# Nanobody swaps against adenylate kinase isoenzyme 6 homolog

Target: MVRKRPNILVTGTPGTGKTTTSSALAEATQLRHINVGDLVKAKNLHDGWDDELDCYIINEDLVCDELEDTMEEGGNIVDYHGCDFFPERWFDLVVVLQTDNTVLYDRLTRRGYSESKLSNNIECEIFQTLLEEAKESYLQDIVLPLKSDSIQDISTNLSTLTEWIRRWQPST

Starting nanobody, numbered sequentially along the chain: EVQLQASGGGLVQAGGSLRLSCAASRSIYSALSMGWYRQAPGKQRELVASIMFADVTNYPDSVKGRFAISRDNAENTVYLQMNSLKPEDTAVYYCNTVYPGRQRFWGQGTQVTVSS

A model of the two together, with the target as the first chain:
Amino acid sequence: MVRKRPNILVTGTPGTGKTTTSSALAEATQLRHINVGDLVKAKNLHDGWDDELDCYIINEDLVCDELEDTMEEGGNIVDYHGCDFFPERWFDLVVVLQTDNTVLYDRLTRRGYSESKLSNNIECEIFQTLLEEAKESYLQDIVLPLKSDSIQDISTNLSTLTEWIRRWQPST
Amino acid sequence: EVQLQASGGGLVQAGGSLRLSCAASRSIYSALSMGWYRQAPGKQRELVASIMFADVTNYPDSVKGRFAISRDNAENTVYLQMNSLKPEDTAVYYCNTVYPGRQRFWGQGTQVTVSS
């Protein structure tokens, strides 16, 4: 019931630096980094592969079943490009990373994204789709948008999040 | 238990300004977020301004550019500066704090009345 360490969701459009930020934050704080994409692949928590979108078709119920006990334990940094299917009670903070459209375009182009996949992700970032989904799925008080355009932004974000984790206290 | 003491309300003519204060009995340094809400008669309570621990602020369109939230960690106080007030801003204003673990505390309201 009452977890001793916080659970944090780090979300954002692909290319906003979720995994880099999450991995570095986990190392700095000793929290567990959970890369949902990797988990889905490793545990077959999907309904197959989508050739057009070049990704797994995730099974949200299986993902939630897999993570339930871990999330109850607390002390997790969940890294995923979505946010709206997780139980609201899992997270103490929902971080939405945001990246300037030009920077994001360059990053995704270097990743070799197809024109279709690139266009879809840039449009998602332009309209701030993840931020709006987070505001609809979680209390506004725990949704934190952070700029992630540069290495300096990531360093600043790590300092901010590390300090928040350090002063976090469970309910008494 | 956290106690919040809101003050600074009053009667003001349209176009005027007011500054609300909310003093907390517990350090606001450890708060996740702090906010101001308002409730006019017959209406639902609505968010007016919020500030998170990273100083990220949020305002609805109805007050954006006119209202500014700030905090002073040393004084354990959060402020709402309200400029260019309109009659539709008339309401009871409530402050709140949210601490980790979803511990939400509310202050008693302070009345703001804006006359035409």
């Amino acid at each position: 019931m009452v977890r001793k360490r916080p659970n944090i969701l780090v979300t954002g459009t692909p290319g906003t630096g979720k995994t880099t930020t999450s991995s570095a934050l986990a190392e700095a704080t000793q929290l567990r980094h959970i890369n949902v994409g990797d988990l889905v692949k490793a545990k077959n928590l999907h309904d197959g592969w989508d050739d057009e979108l070049d990704c797994y078709i995730i099974n949200e119920d299986l993902v939630c079943d897999e993570l339930e006990d871990t999330m109850e334990e607390g002390g997790n940094i969940v890294d995923y490009h979505g946010c709206d299917f997780f139980p609201e009670r899992w997270f103490d903070l929902v971080v939405v990373l945001q990246t300037d459209n030009t920077v994001l375009y360059d990053r995704l182009t270097r990743r070799g994204y197809s024109e279709s996949k690139l266009s879809n992700n840039i449009e998602c970032e332009i309209f701030q789709t993840l931020l709006e989904e987070a505001k609809e799925s979680y209390l506004q008080d725990i949704v934190l948008p952070l700029k992630s355009d540069s290495i300096q932004d990531i360093s600043t974000n790590l300092s901010t999040l590390t300090e928040w984790i350090r002063r976090w206290q469970p309910s008494t | 238990e956290v106690q919040l003491q809101a003050s600074g309300g009053g009667l003001v003519q349209a176009g005027g300004s007011l500054r609300l204060s909310c003093a907390a009995s517990r350090s606001i340094y450890s708060a996740l977020s702090m906010g101001w809400y308002r409730q006019a008669p017959g209406k639902q309570r609505e968010l007016v301004a919020s500030i998170m621990f990273a100083d990220v602020t949020n305002y609805p369109d109805s007050v954006k550019g006119r209202f500014a939230i700030s905090r002073d960690n040393a004084e354990n106080t959060v402020y709402l500066q309200m400029n260019s007030l309109k009659p539709e801003d008339t309401a009871v204003y409530y402050c709140n704090t949210v601490y980790p673990g979803r511990q939400r505390f509310w202050g008693q309201g302070t009345q703001v009345t804006v006359s035409s």

All structures and effects described here are unverified predictions from a structural model.

## V98R and Q103I

In the binder's CDR3, V98 rests against target D141 and Q103 against target S171. The predicted effect of V98R with Q103I on target binding is unfavorable. The model cannot place this mutant reliably, so contacts offer no explanation. The starting design remains the current lead.

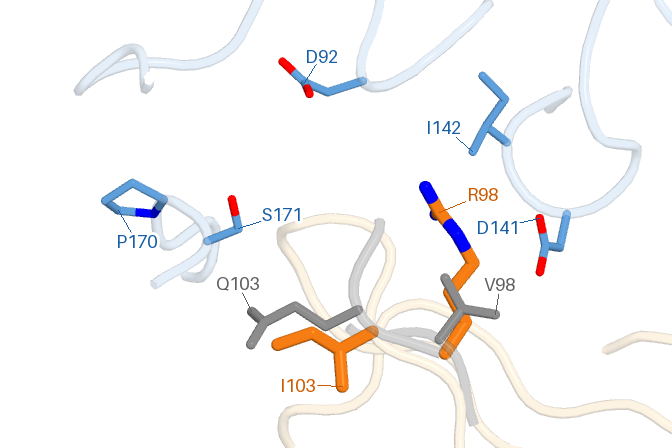
V98R and Q103I, with old side chains in gray, new ones in orange, and target residues, including D141 and S171, in blue. The close-ups each come from a single predicted structure, whose polar contacts are dashed; the description keeps to bonds found in a majority of the models.

## L32Y, F53Y and G101Y

Binder L32 (CDR1) touches target I142 and W164, F53 (CDR2) lies against target L93, L144, T160, W164 and R167, and the G101 backbone (CDR3) hydrogen-bonds to target S171. With tyrosine at all three, the binder should bind less avidly than the current lead. Its pose is uncertain; the added bulk and hydroxyls may suit this largely nonpolar surface poorly.

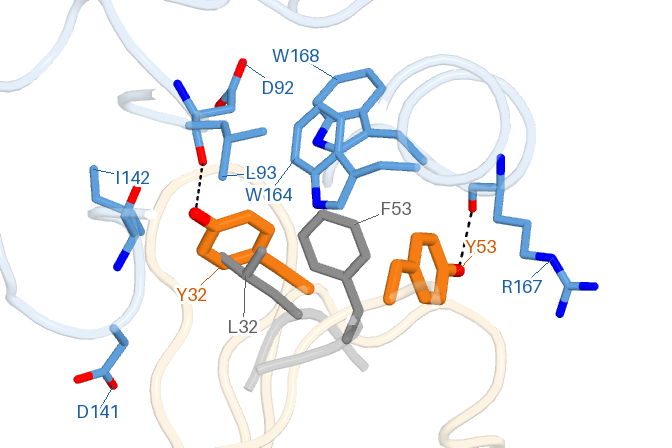
L32Y and F53Y near target L93, I142 and W164.

## Y29M, L32V and F53D

These swaps replace the same L32 and F53, plus CDR1's Y29, which leans on target R167 and hydrogen-bonds to it through the backbone. The model's call: binding is down. No dependable pose emerges, though a charged aspartate beside the target's leucines and tryptophan is a plausible liability.

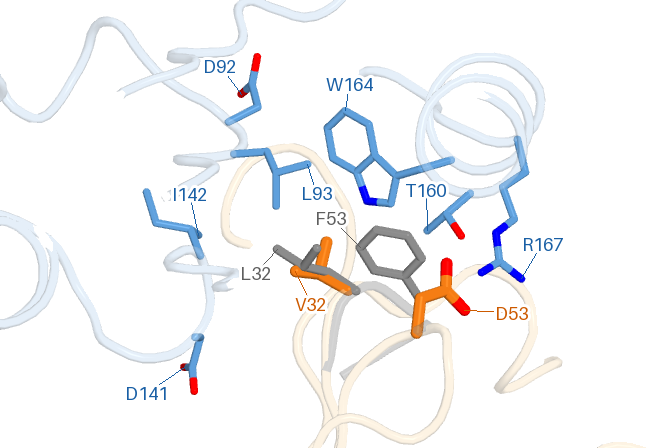
F53D and L32V laid onto the earlier pose, near target L93, I142 and W164.

## M52F

M52, in CDR2, touches target I142, V143 and L144. M52F is predicted to be strongly favorable and becomes the current lead.

The ring keeps I142 and L144 and reaches target L93 in place of V143. Binder S33 and N96 gain hydrogen bonds to target D141, and framework L47 meets target Q140, while binder L32 loses I142 and V56 loses target P145. A rigid aromatic probably fills this hydrophobic patch better than flexible methionine, helping seat its neighbors.

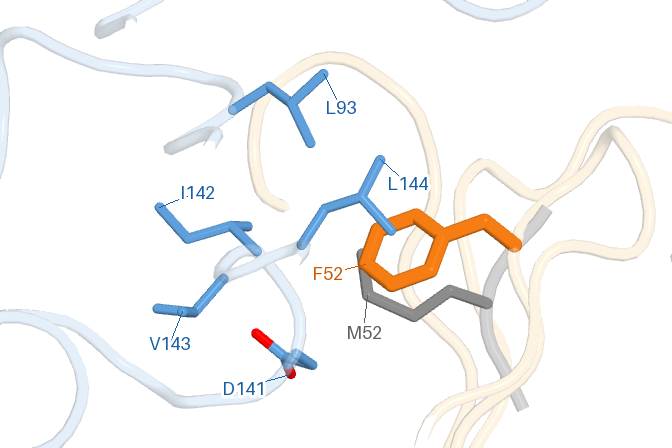
M52F beside target L93, I142 and L144.

## F52V and V98L

Binder F52 covers target L93, I142 and L144, and V98 adjoins target D141. The binder with F52V and V98L should bind far less avidly than the current lead. The model finds no trustworthy pose. Valine is probably too small to replace the ring, but V98L may contribute.

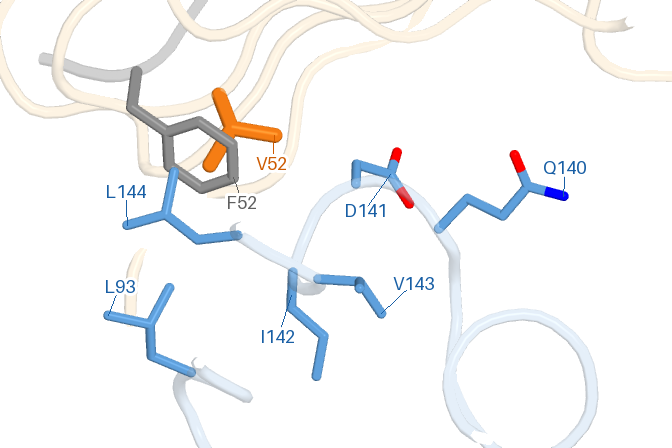
F52V beside target L93, I142 and L144.

## M34G, A54N and G101P

Binder M34 (CDR1) has no consistent target contact, A54 (CDR2) grazes target T160, and G101 now only brushes target W168, Q169 and S171. For these swaps, predicted binding is up, and all three carry forward.

N54 hydrogen-bonds to T160, P101 sits against W168 with a backbone hydrogen bond to it, and G34 stays out of contact. Binder F52 gains target W164, while S33 loses its bond to target D141. A polar partner for threonine and a stiffer loop against tryptophan could both help; neither is tested alone.

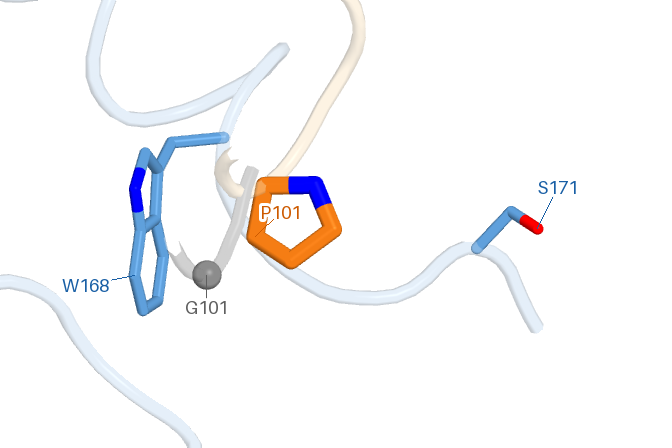
G101P beside target W168 and S171.

## Y29F, N58M and N96S

Binder Y29 bonds to target R167 through its backbone, N58 (CDR2) touches target P145, and N96 (CDR3) skims target D141. Together, the swaps are predicted to be strongly unfavorable. Without a credible pose, the cause stays open.

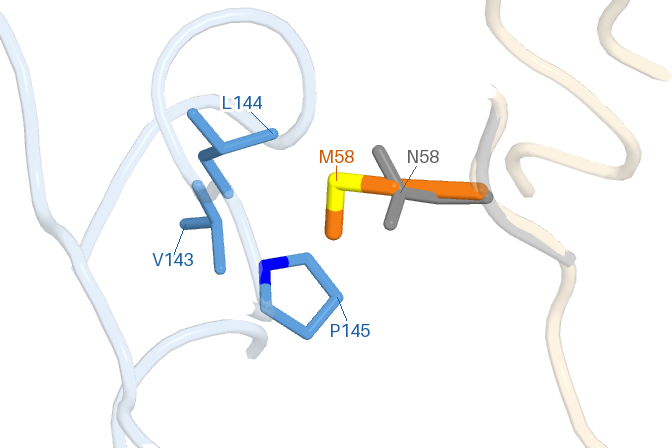
N58M laid onto the earlier pose, near target V143, L144 and P145.

## Y29W and N96K

Again the swaps replace Y29, by target R167, and N96, by target D141. This mutant should bind far less avidly than the current lead. Its placement is unresolved. Lysine could in principle pair with D141, but both new side chains are larger and may not fit.

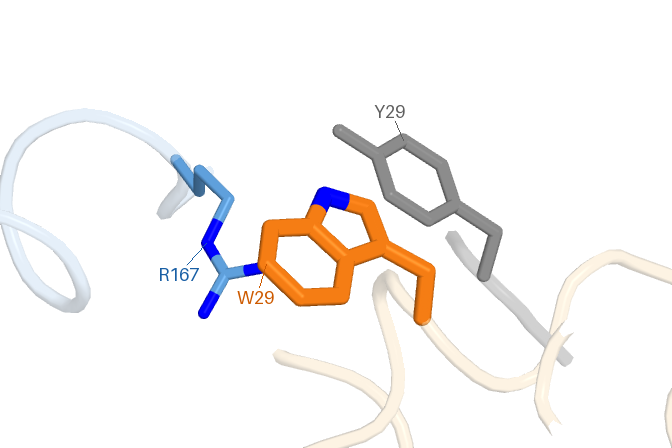
Y29W beside target R167.

## A31I, V56T and N58I

Binder A31 (CDR1) grazes target R167, V56 (CDR2) lightly touches target L144, L146 and T160, and N58 rests on target P145. The computed call is that binding is up, making this mutant the current lead.

The pose shifts: T56 settles against L144, I58 keeps P145, and I31 makes no lasting contact. Binder L32 regains target I142, and Y29 lies against R167 again. Both new CDR2 residues are beta-branched and may fit the target's strand well, but the shift blurs the credit.

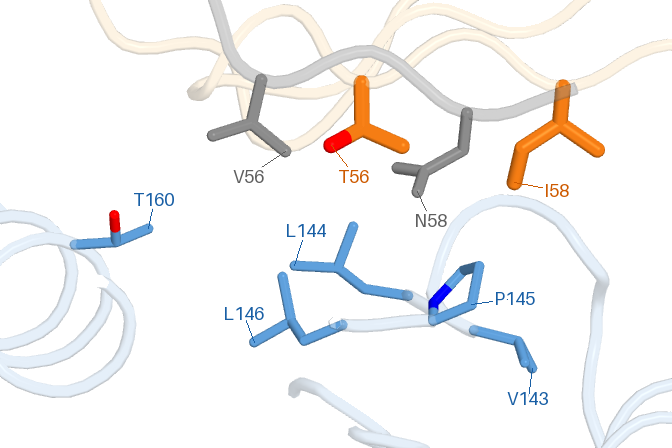
N58I and V56T near target L144 and P145.

## Y29S and R102L

Binder Y29 touches and hydrogen-bonds to target R167. R102 (CDR3) forms a salt bridge with target E88, bonds to the backbones of target E88 and F91, and touches target D92. The predicted effect of Y29S with R102L is favorable, and both carry forward.

S29 has no stable contact, L102 keeps only D92, and binder N96 loses a hydrogen bond to target D141. These losses do not explain the gain, but suggest those polar links are dispensable.

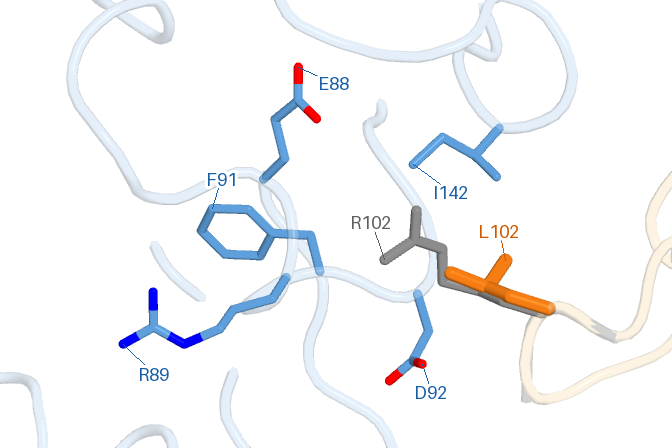
R102L near target E88, F91 and D92.

## F52M, F53M and T56M

Binder F52 spans target D141 through L144, F53 touches target L144, T160 and W164, and T56 meets L144. With three methionines, the binder should bind far less avidly than the current lead. No reliable pose is found, suggesting that this patch needs shape as well as hydrophobicity.

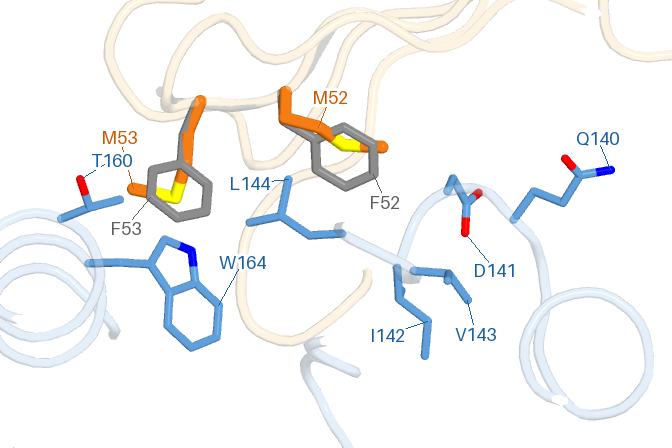
F52M and F53M laid onto the earlier pose, near target I142, L144 and W164.

## F52W

This swap enlarges the binder ring lying along target D141 through L144. Here, predicted binding is about flat, and the current lead keeps F52. Tryptophan holds those contacts and adds target L93, and binder Y37 bonds to the D141 backbone. However, binder F53 and T56 lose L144, and N54 loses target T160, so gains and losses may cancel.

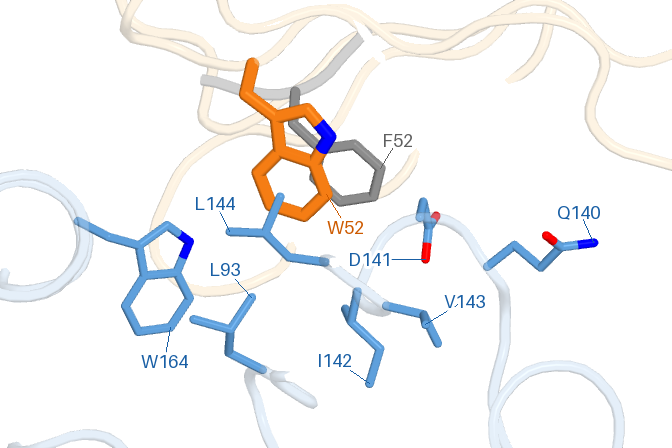
F52W beside target L93, I142 and L144.

## I58L

Binder I58 rests on target P145. I58L has essentially no predicted effect, so I58 stays. Leucine makes the same contact, suggesting that beta-branching is unimportant here.

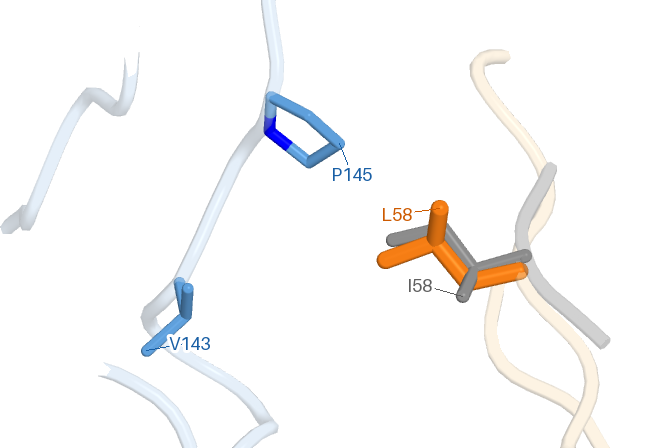
I58L near target V143 and P145.

## F52M, T56V and I58N

These swaps restore the starting residues where binder F52 spans target D141 through L144, T56 touches L144 and I58 touches target P145. The mutant should bind less avidly than the current lead.

The pose shifts. M52 retains only L144, V56 just grazes target T160, and N58 keeps P145. Binder S33 loses its bond to the D141 backbone, and F53 loses L144. Losing the ring is a likely contributor, consistent with M52F alone.

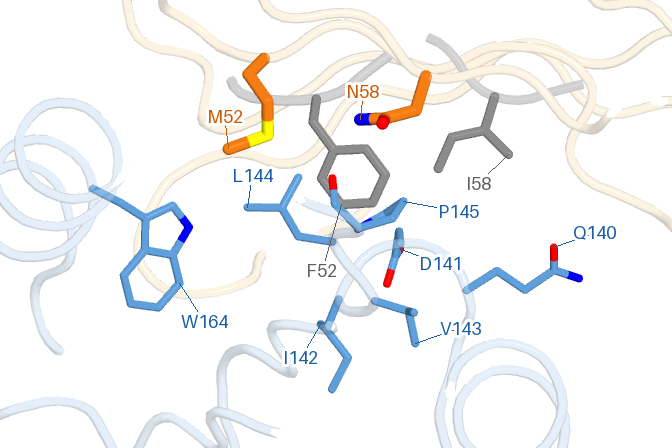
F52M and I58N near target I142, L144 and P145.

## S29P, S33N and L102W

Binder S29 lacks a regular contact, S33 (CDR1) hydrogen-bonds to the target's D141 backbone, and L102 touches target D92. The model's call for the trio: binding is sharply down. The pose is too uncertain to say why, though asparagine might disrupt serine's short-range bond.

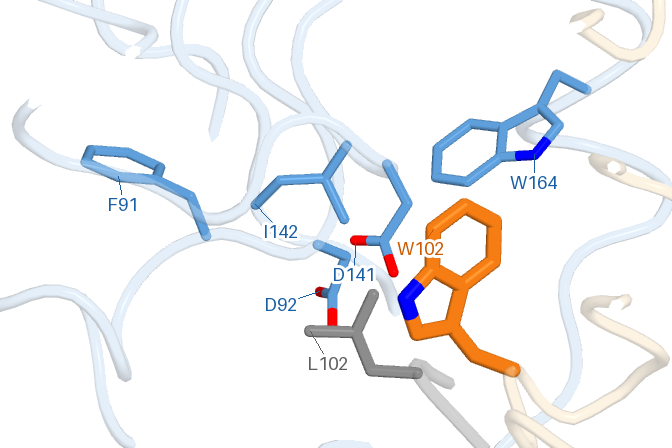
L102W laid onto the earlier pose, near target F91 and D92.

## What the predictions favor

The best design overall carries Y29S, A31I, M34G, M52F, A54N, V56T, N58I, G101P and R102L. Its interface is confidently modelled, and its predicted binding is far better than the start's.

Final sequence: EVQLQASGGGLVQAGGSLRLSCAASRSISSILSGGWYRQAPGKQRELVASIFFNDTTIYPDSVKGRFAISRDNAENTVYLQMNSLKPEDTAVYYCNTVYPPLQRFWGQGTQVTVSS

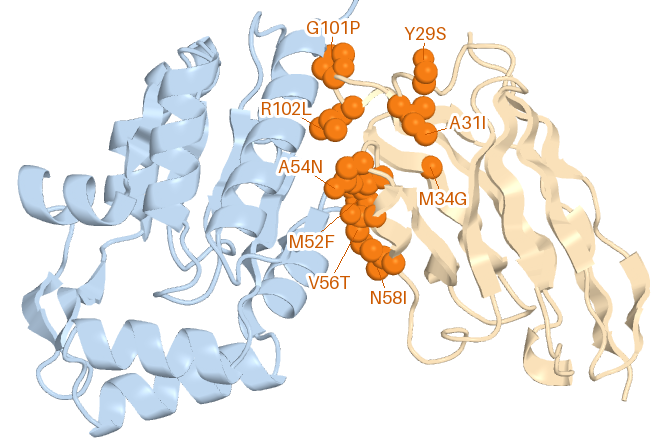
The final complex, with the target pale blue, the binder pale orange and changed side chains as orange spheres.

The predictions favor covering the target's hydrophobic I142, L144 and W164. The clearest preference is an aromatic at binder position 52, phenylalanine or tryptophan. Binder L32 and F53 complete that cover, T56 adjoins L144, and isoleucine or leucine at 58 suits target P145. Binder P100 and P101 lie against target W168, while S33 and R104 give target D141 a backbone hydrogen bond and a salt bridge. Binder position 29 needs no large side chain, and 102 needs no charge.

The predictions discourage methionine or valine at 52. Replacing L32, F53, S33, N96 or V98 also looks risky, although those swaps appear only in combinations.